An exposed β-strand edge poses a double chemical problem: its backbone offers hydrogen bonds that demand precise alignment, while the side chains around it mix greasy surfaces with charges. The target here, a bacterial DUF5615 domain-containing protein, presents such an edge beside a helical surface.

Target sequence: MKKYIIDANLPYYFSLWRGEEYQHVIDIDPNMKDNEIWAYAKEHKLTVVTKDADFSDFVLFNTPPPRVIHIKLGNMKMKAFYNAIDSIWESVLSMSEEYKLVRVYTDKIEGIG

The starting design, a 71-residue minibinder: NDKEESERSIRRAKEELSKYPKNKPFIDIVDGLVAKAEREGEYVFFNVEAEDTKFGLRLVFFWRTKKKKNQ

Predicted starting complex, target first:
Amino acid sequence: MKKYIIDANLPYYFSLWRGEEYQHVIDIDPNMKDNEIWAYAKEHKLTVVTKDADFSDFVLFNTPPPRVIHIKLGNMKMKAFYNAIDSIWESVLSMSEEYKLVRVYTDKIEGIG
Amino acid sequence: NDKEESERSIRRAKEELSKYPKNKPFIDIVDGLVAKAEREGEYVFFNVEAEDTKFGLRLVFFWRTKKKKNQ
Repeated sequence: MKKYIIDANLPYYFSLWRGEEYQHVIDIDPNMKDNEIWAYAKEHKLTVVTKDADFSDFVLFNTPPPRVIHIKLGNMKMKAFYNAIDSIWESVLSMSEEYKLVRVYTDKIEGIG
Repeated sequence: NDKEESERSIRRAKEELSKYPKNKPFIDIVDGLVAKAEREGEYVFFNVEAEDTKFGLRLVFFWRTKKKKNQ
């Protein structure tokens, strides 16, 4: 069953996000607008994984679903990105179960709401 | 010394997490990061903050690592 929707500007071929619980926006409609992604995630009770601050800001004024995981790792090479996400992802998902917004930084994780 | 500071920060992090029932499950996050640092020959140092905000409870984990010099 799908639990997460991965925003279009996040890596498509990252093996972690190719699992059964994940749906990538590219597989639905590569041209989905943010409001369409939000509406889809709300309807299917998904958590949005994104680099976009707009989703992060929007969730603070709304009741889940959807929840948001906001990736704020900055610029890094793809391999470094995969390693960073791999090392912390289980913890990020656990925090997202309790908080409607989780922001992910290089050396910290923030939950709000 | 680094060992004492690391151990102190771990205790303080768990104390901060215990202040709110919602945060208690995240003690496992601290334990996982400690275990990772041990595997990599590092000390880990936490600074964990929890506070109420107008958007609900806010939890921030800060952490950093430092290579152990004797190996």

All structures here are computer models, and every effect on binding is predicted from them rather than measured. Each variant is built on the best design so far, called the reference, and compared with it.

## K22I

Q: How should K22I rank against the reference in predicted binding?

A: Below it. In a binder loop, K22 hydrogen-bonds to the backbone of target E98 and G113 and rests against E98 and Y99. Isoleucine keeps only the packing on E98. Its side chain cannot donate hydrogen bonds, which probably outweighs a new contact between binder F61 and target I109.

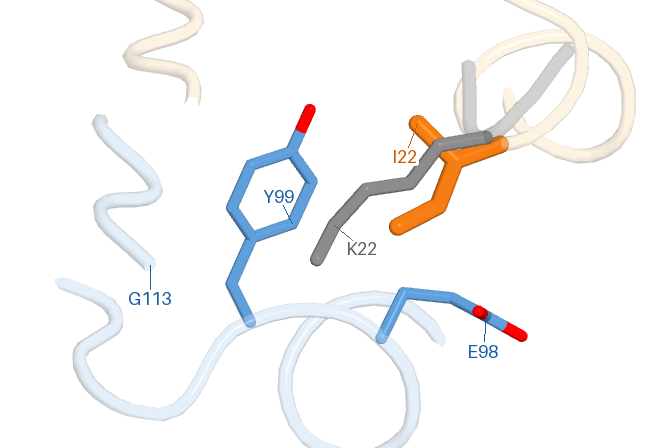
K22I near target E98, Y99 and G113, with the old side chain gray, the new one orange and target residues blue. Throughout, dashed lines are the polar contacts of just the one model drawn; only those that persist from model to model count as bonds in the text.

## K22E+L59P

Q: Is K22E+L59P predicted to enhance binding?

A: No, it sharply reduces predicted binding, and no reliable pose emerges. L59, on the binder's second strand, touches target M95 and Y99 and pairs with the backbone of G111. Proline lacks the amide hydrogen used in strand pairing, while glutamate reverses the charge at binder position 22. Either could be responsible.

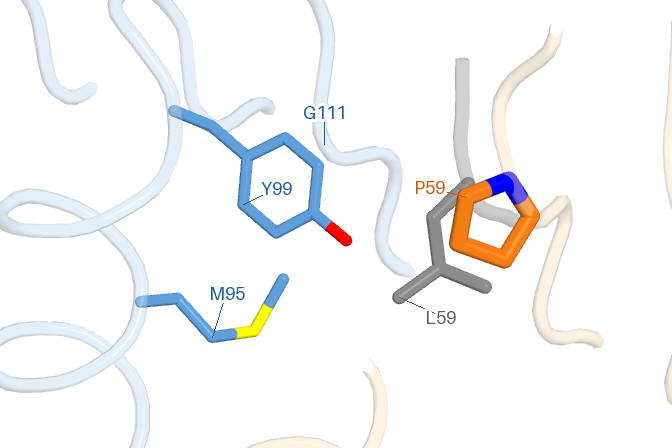
L59P with target M95, Y99 and G111.

## F61L

Q: True or false: F61L is expected to favor binding.

A: True, by a wide margin, and it becomes the reference. Both residues at this binder strand position form a backbone hydrogen bond with target I109. Leucine also nestles against I109, and binder V60 gains contact with target K108. A smaller aliphatic side chain may let the strands settle together more comfortably than a rigid ring does.

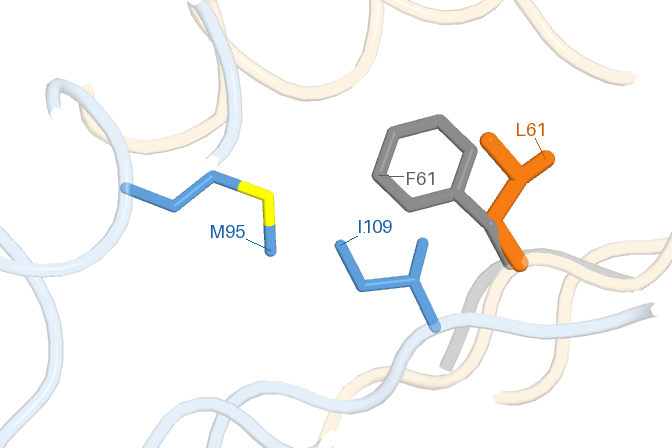
F61L with target M95 and I109.

## L57V

Q: Should I expect L57V to leave binding intact, or change it?

A: Expect it to stay about intact. The shorter valine loses touch with target Y99, and binder K22 loses its hydrogen bond to target E98. The strand's backbone bond to target G113 survives and may matter more than side-chain reach. The reference keeps L57.

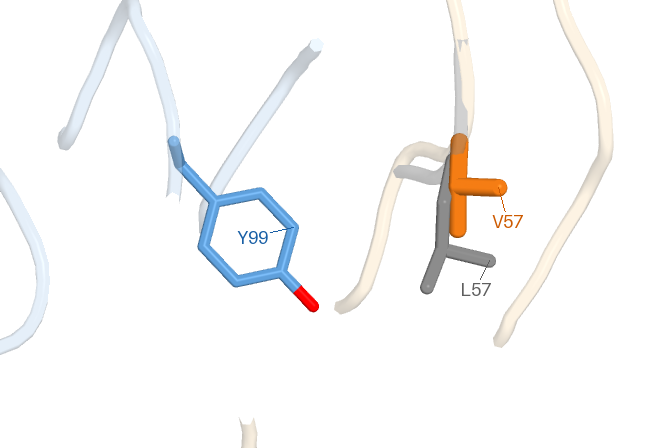
L57V beside target Y99.

## I29P+V60A

Q: Where should I29P+V60A rank in predicted binding?

A: Far below the reference, with no dependable placement on the target. I29, in the binder's second helix, lies against target I88 and S91, while V60 on the strand meets target K108 and E110. Proline tends to disrupt helices, and alanine offers less surface and suits strands less than valine. Their effects cannot be separated here.

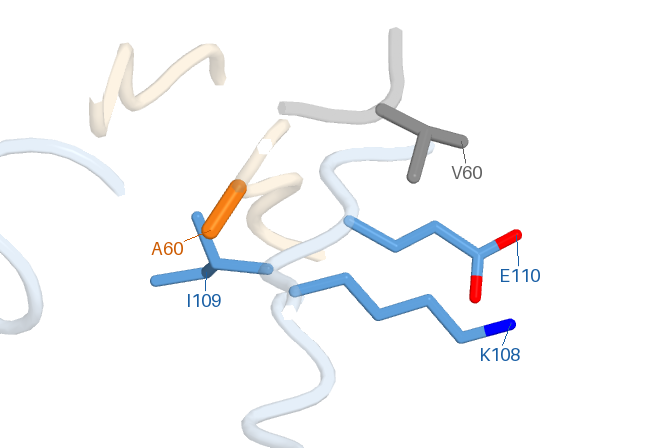
V60A, overlaid on the earlier design's pose, with target K108, I109 and E110.

## L61V

Q: Does L61V enhance modelled binding?

A: No, it is essentially unaltered, and L61 stays. Valine holds the backbone bond to target I109 but gives up the side-chain packing. That packing therefore seems unlikely to explain leucine's advantage over phenylalanine. Removing the bulky ring is an explanation that fits all three residues.

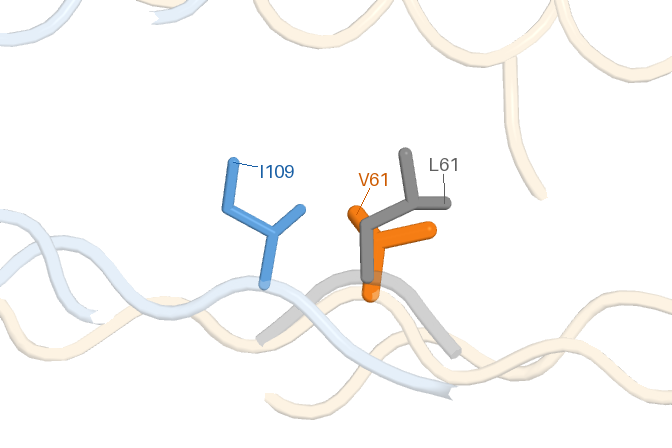
L61V beside target I109.

## I29A+R58F

Q: True or false: I29A+R58F would favor binding in the models.

A: True, and both replacements are carried forward. On the binder helix, alanine keeps contact with target I88 but loses S91. On the strand, R58 had a salt bridge to target E110 and touched I112, whereas phenylalanine lies against both. Binder K36 also gains contact with target S87. A closer helix fit or broader nonpolar cover could help, but neither replacement is tested alone.

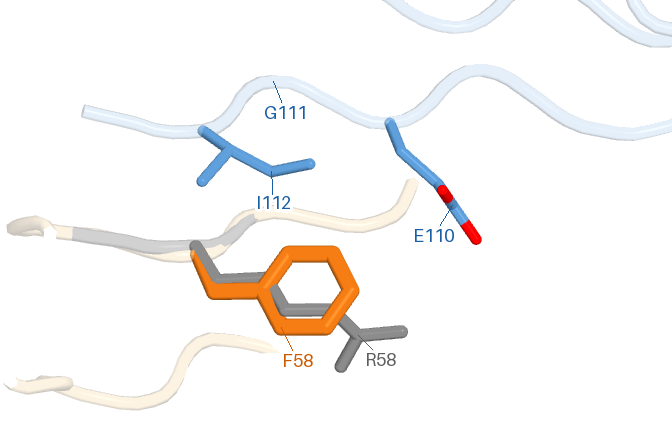
R58F with target E110, G111 and I112.

## V30I+F62T

Q: Should I expect V30I+F62T to change binding or leave it intact?

A: Leave it intact, by prediction, so the reference stands. Binder helix position 30 makes no lasting target contact with either side chain. On the strand, F62 leans on target K108, while threonine only grazes D107 and K108. The ring appears dispensable in this setting, perhaps because threonine suits strands well.

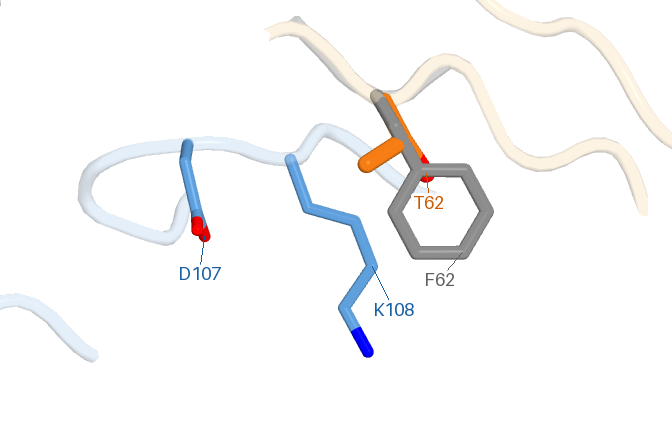
F62T with target D107 and K108.

## A29N

Q: How should A29N rank against the reference in computed binding?

A: Far below it. A29 sits against target I88, and with asparagine there the binder has no convincing pose. Both isoleucine and alanine have been accommodated, so size alone is an unlikely cause. A polar amide probably fits this greasy spot poorly, and asparagine is also a weak helix former.

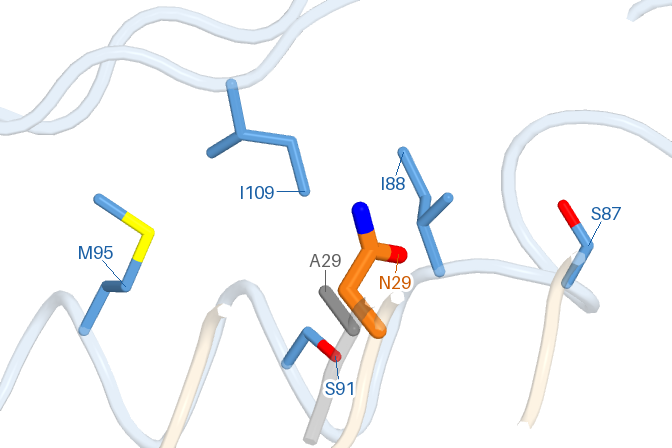
A29N with target S87, I88, S91, M95 and I109.

## F26Q

Q: Is F26Q expected to enhance binding?

A: No, predicted binding drops steeply. From the binder's second helix, F26 reaches target M95, Y99 and I109, linking the helical surface to the strand edge. With glutamine the docking becomes uncertain, plausibly because a flexible polar chain cannot replace a ring within this hydrophobic cluster.

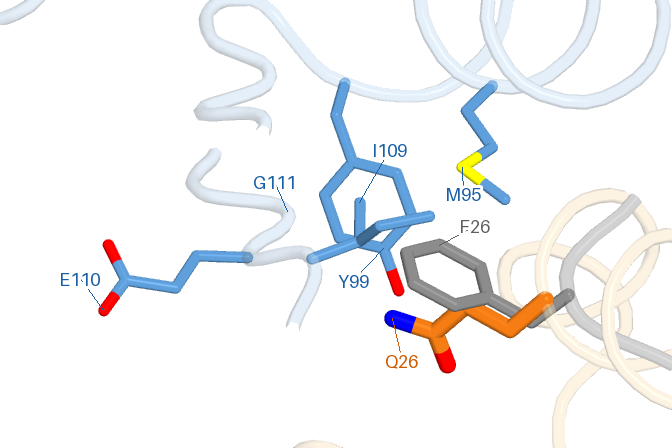
F26Q, overlaid on the earlier design's pose, with target M95, Y99, I109, E110 and G111.

## W63Q

Q: True or false: W63Q is predicted to favor binding.

A: False; it is predicted to disfavor binding strongly. Binder W63 pairs its backbone with target D107 and spreads across I85, T106, D107, K108 and I109. The glutamine variant yields no trustworthy pose. A polar side chain may suit this partly greasy patch badly, or support the strand less well.

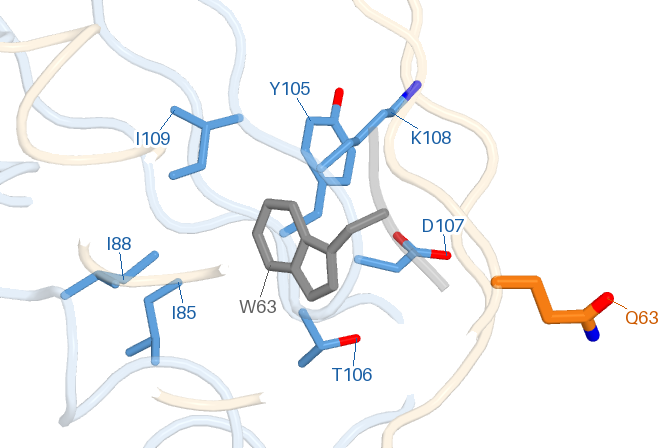
W63Q, overlaid on the earlier design's pose, with target I85, I88 and Y105 through I109.

## N23G+F58R

Q: Should I expect N23G+F58R to preserve binding, or alter it?

A: Expect it to be roughly preserved; neither replacement is kept. Glycine removes the binder loop's N23 hydrogen bond to target Y99, and arginine restores the salt bridge to target E110 while still touching I112. Binder L57 and L59 slip off Y99, but binder K22 gains hydrogen bonds to target Y99 and G113. These gains and losses may cancel.

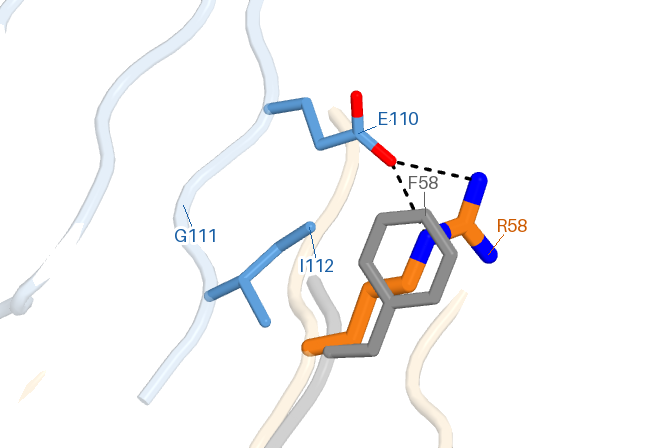
F58R with target E110, G111 and I112.

## L59Q

Q: Where should L59Q rank in modelled binding?

A: Level with the reference, which keeps L59. Glutamine retains both the contact with target Y99 and the backbone bond to G111. This binder strand position seems to accept a polar tip so long as those contacts persist.

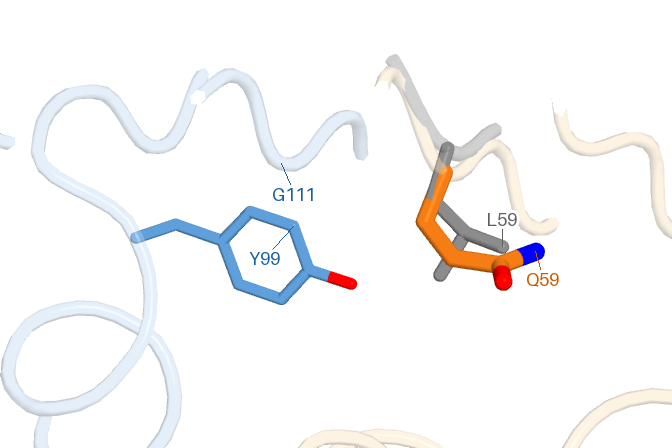
L59Q with target Y99 and G111.

## F58R+F62T

Q: Does F58R+F62T enhance predicted binding?

A: No, it greatly reduces it. Arginine forms its salt bridge to target E110 but also sits near the like charge of K108, which T62 still touches. Binder K22 loses its hold on target E98, and binder F26 loses target I109. Each replacement was tolerated with a different partner, so repulsion or the loss of both rings together may unsettle the interface.

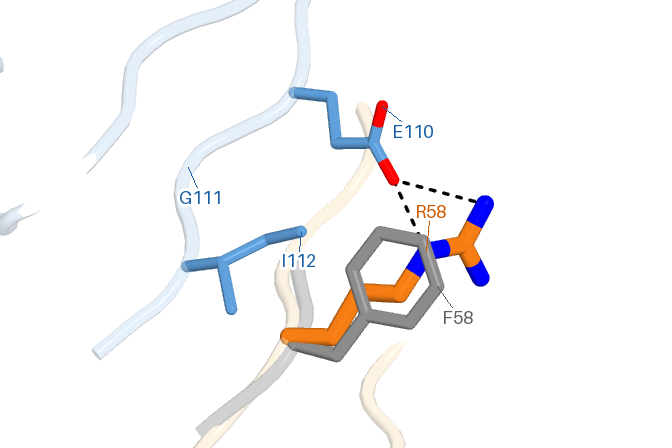
F58R beside target E110, G111 and I112.

## N23D+P25K

Q: True or false: N23D+P25K would favor computed binding.

A: False; it would disfavor it heavily. In the binder loop, aspartate loses the hydrogen bond to target Y99. In the helix, lysine keeps proline's contacts with target S94 and M95 and adds E98. Binder L57 and L59 also lose Y99. Similar losses were tolerated in N23G+F58R, so they are an incomplete explanation; the new charges may contribute.

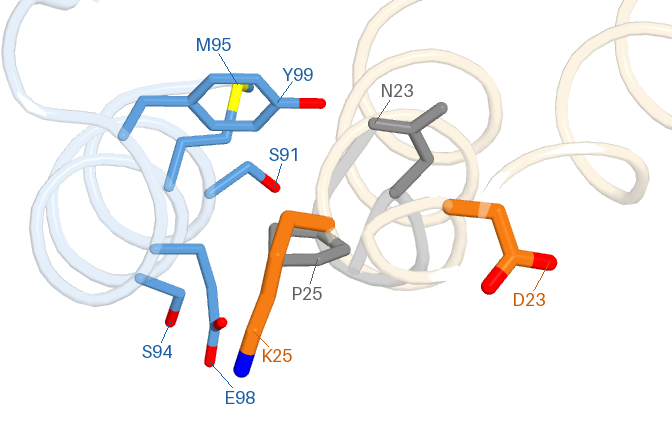
N23D+P25K with target S91, S94, M95, E98 and Y99.

## W63V

Q: Should I expect W63V to leave binding intact, or change it?

A: Expect it to remain about intact, and W63 stays. Valine keeps the backbone bond to target D107 but loses all of tryptophan's packing. Lost surface alone therefore cannot readily explain W63Q. Hydrophobic character or a preference for strands, which valine and tryptophan share, may count for more.

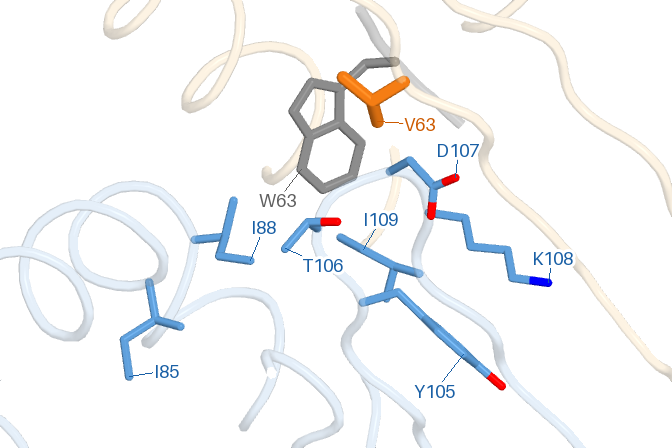
W63V with target I85, I88 and Y105 through I109.

## What this target wants

The best design overall is I29A+R58F+F61L, with a confidently modelled interface and far better predicted binding than the start.

Its sequence: NDKEESERSIRRAKEELSKYPKNKPFIDAVDGLVAKAEREGEYVFFNVEAEDTKFGLFLVLFWRTKKKKNQ

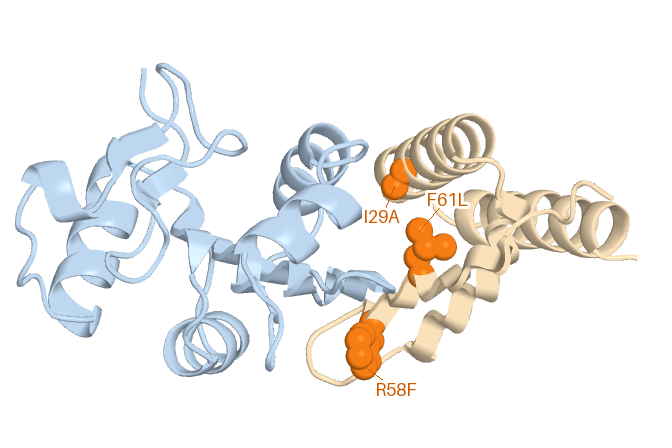
The whole final complex, with the target pale blue, the binder pale orange and side chains that differ from the start as orange spheres.

The predictions favor a binder strand whose positions 57, 59, 61 and 63 pair with the backbone of target G113, G111, I109 and D107. Side chains there have some freedom: leucine or valine at 57 and 61, leucine or glutamine at 59, and tryptophan or valine at 63. On the strand's other face, they favor keeping phenylalanine at one or both of positions 58 and 62.

In the binder helix, they favor F26 against target M95, Y99 and I109, and a nonpolar residue such as alanine at 29 against target I88. In the loop, they favor K22 for its hydrogen bonding to the target backbone.

The models argue against phenylalanine at binder position 61, isoleucine at 22, polar amides at 26, 29 or 63, and the N23D+P25K pair. New prolines in the contacting helix or strand also look risky, although each was tested only alongside another replacement.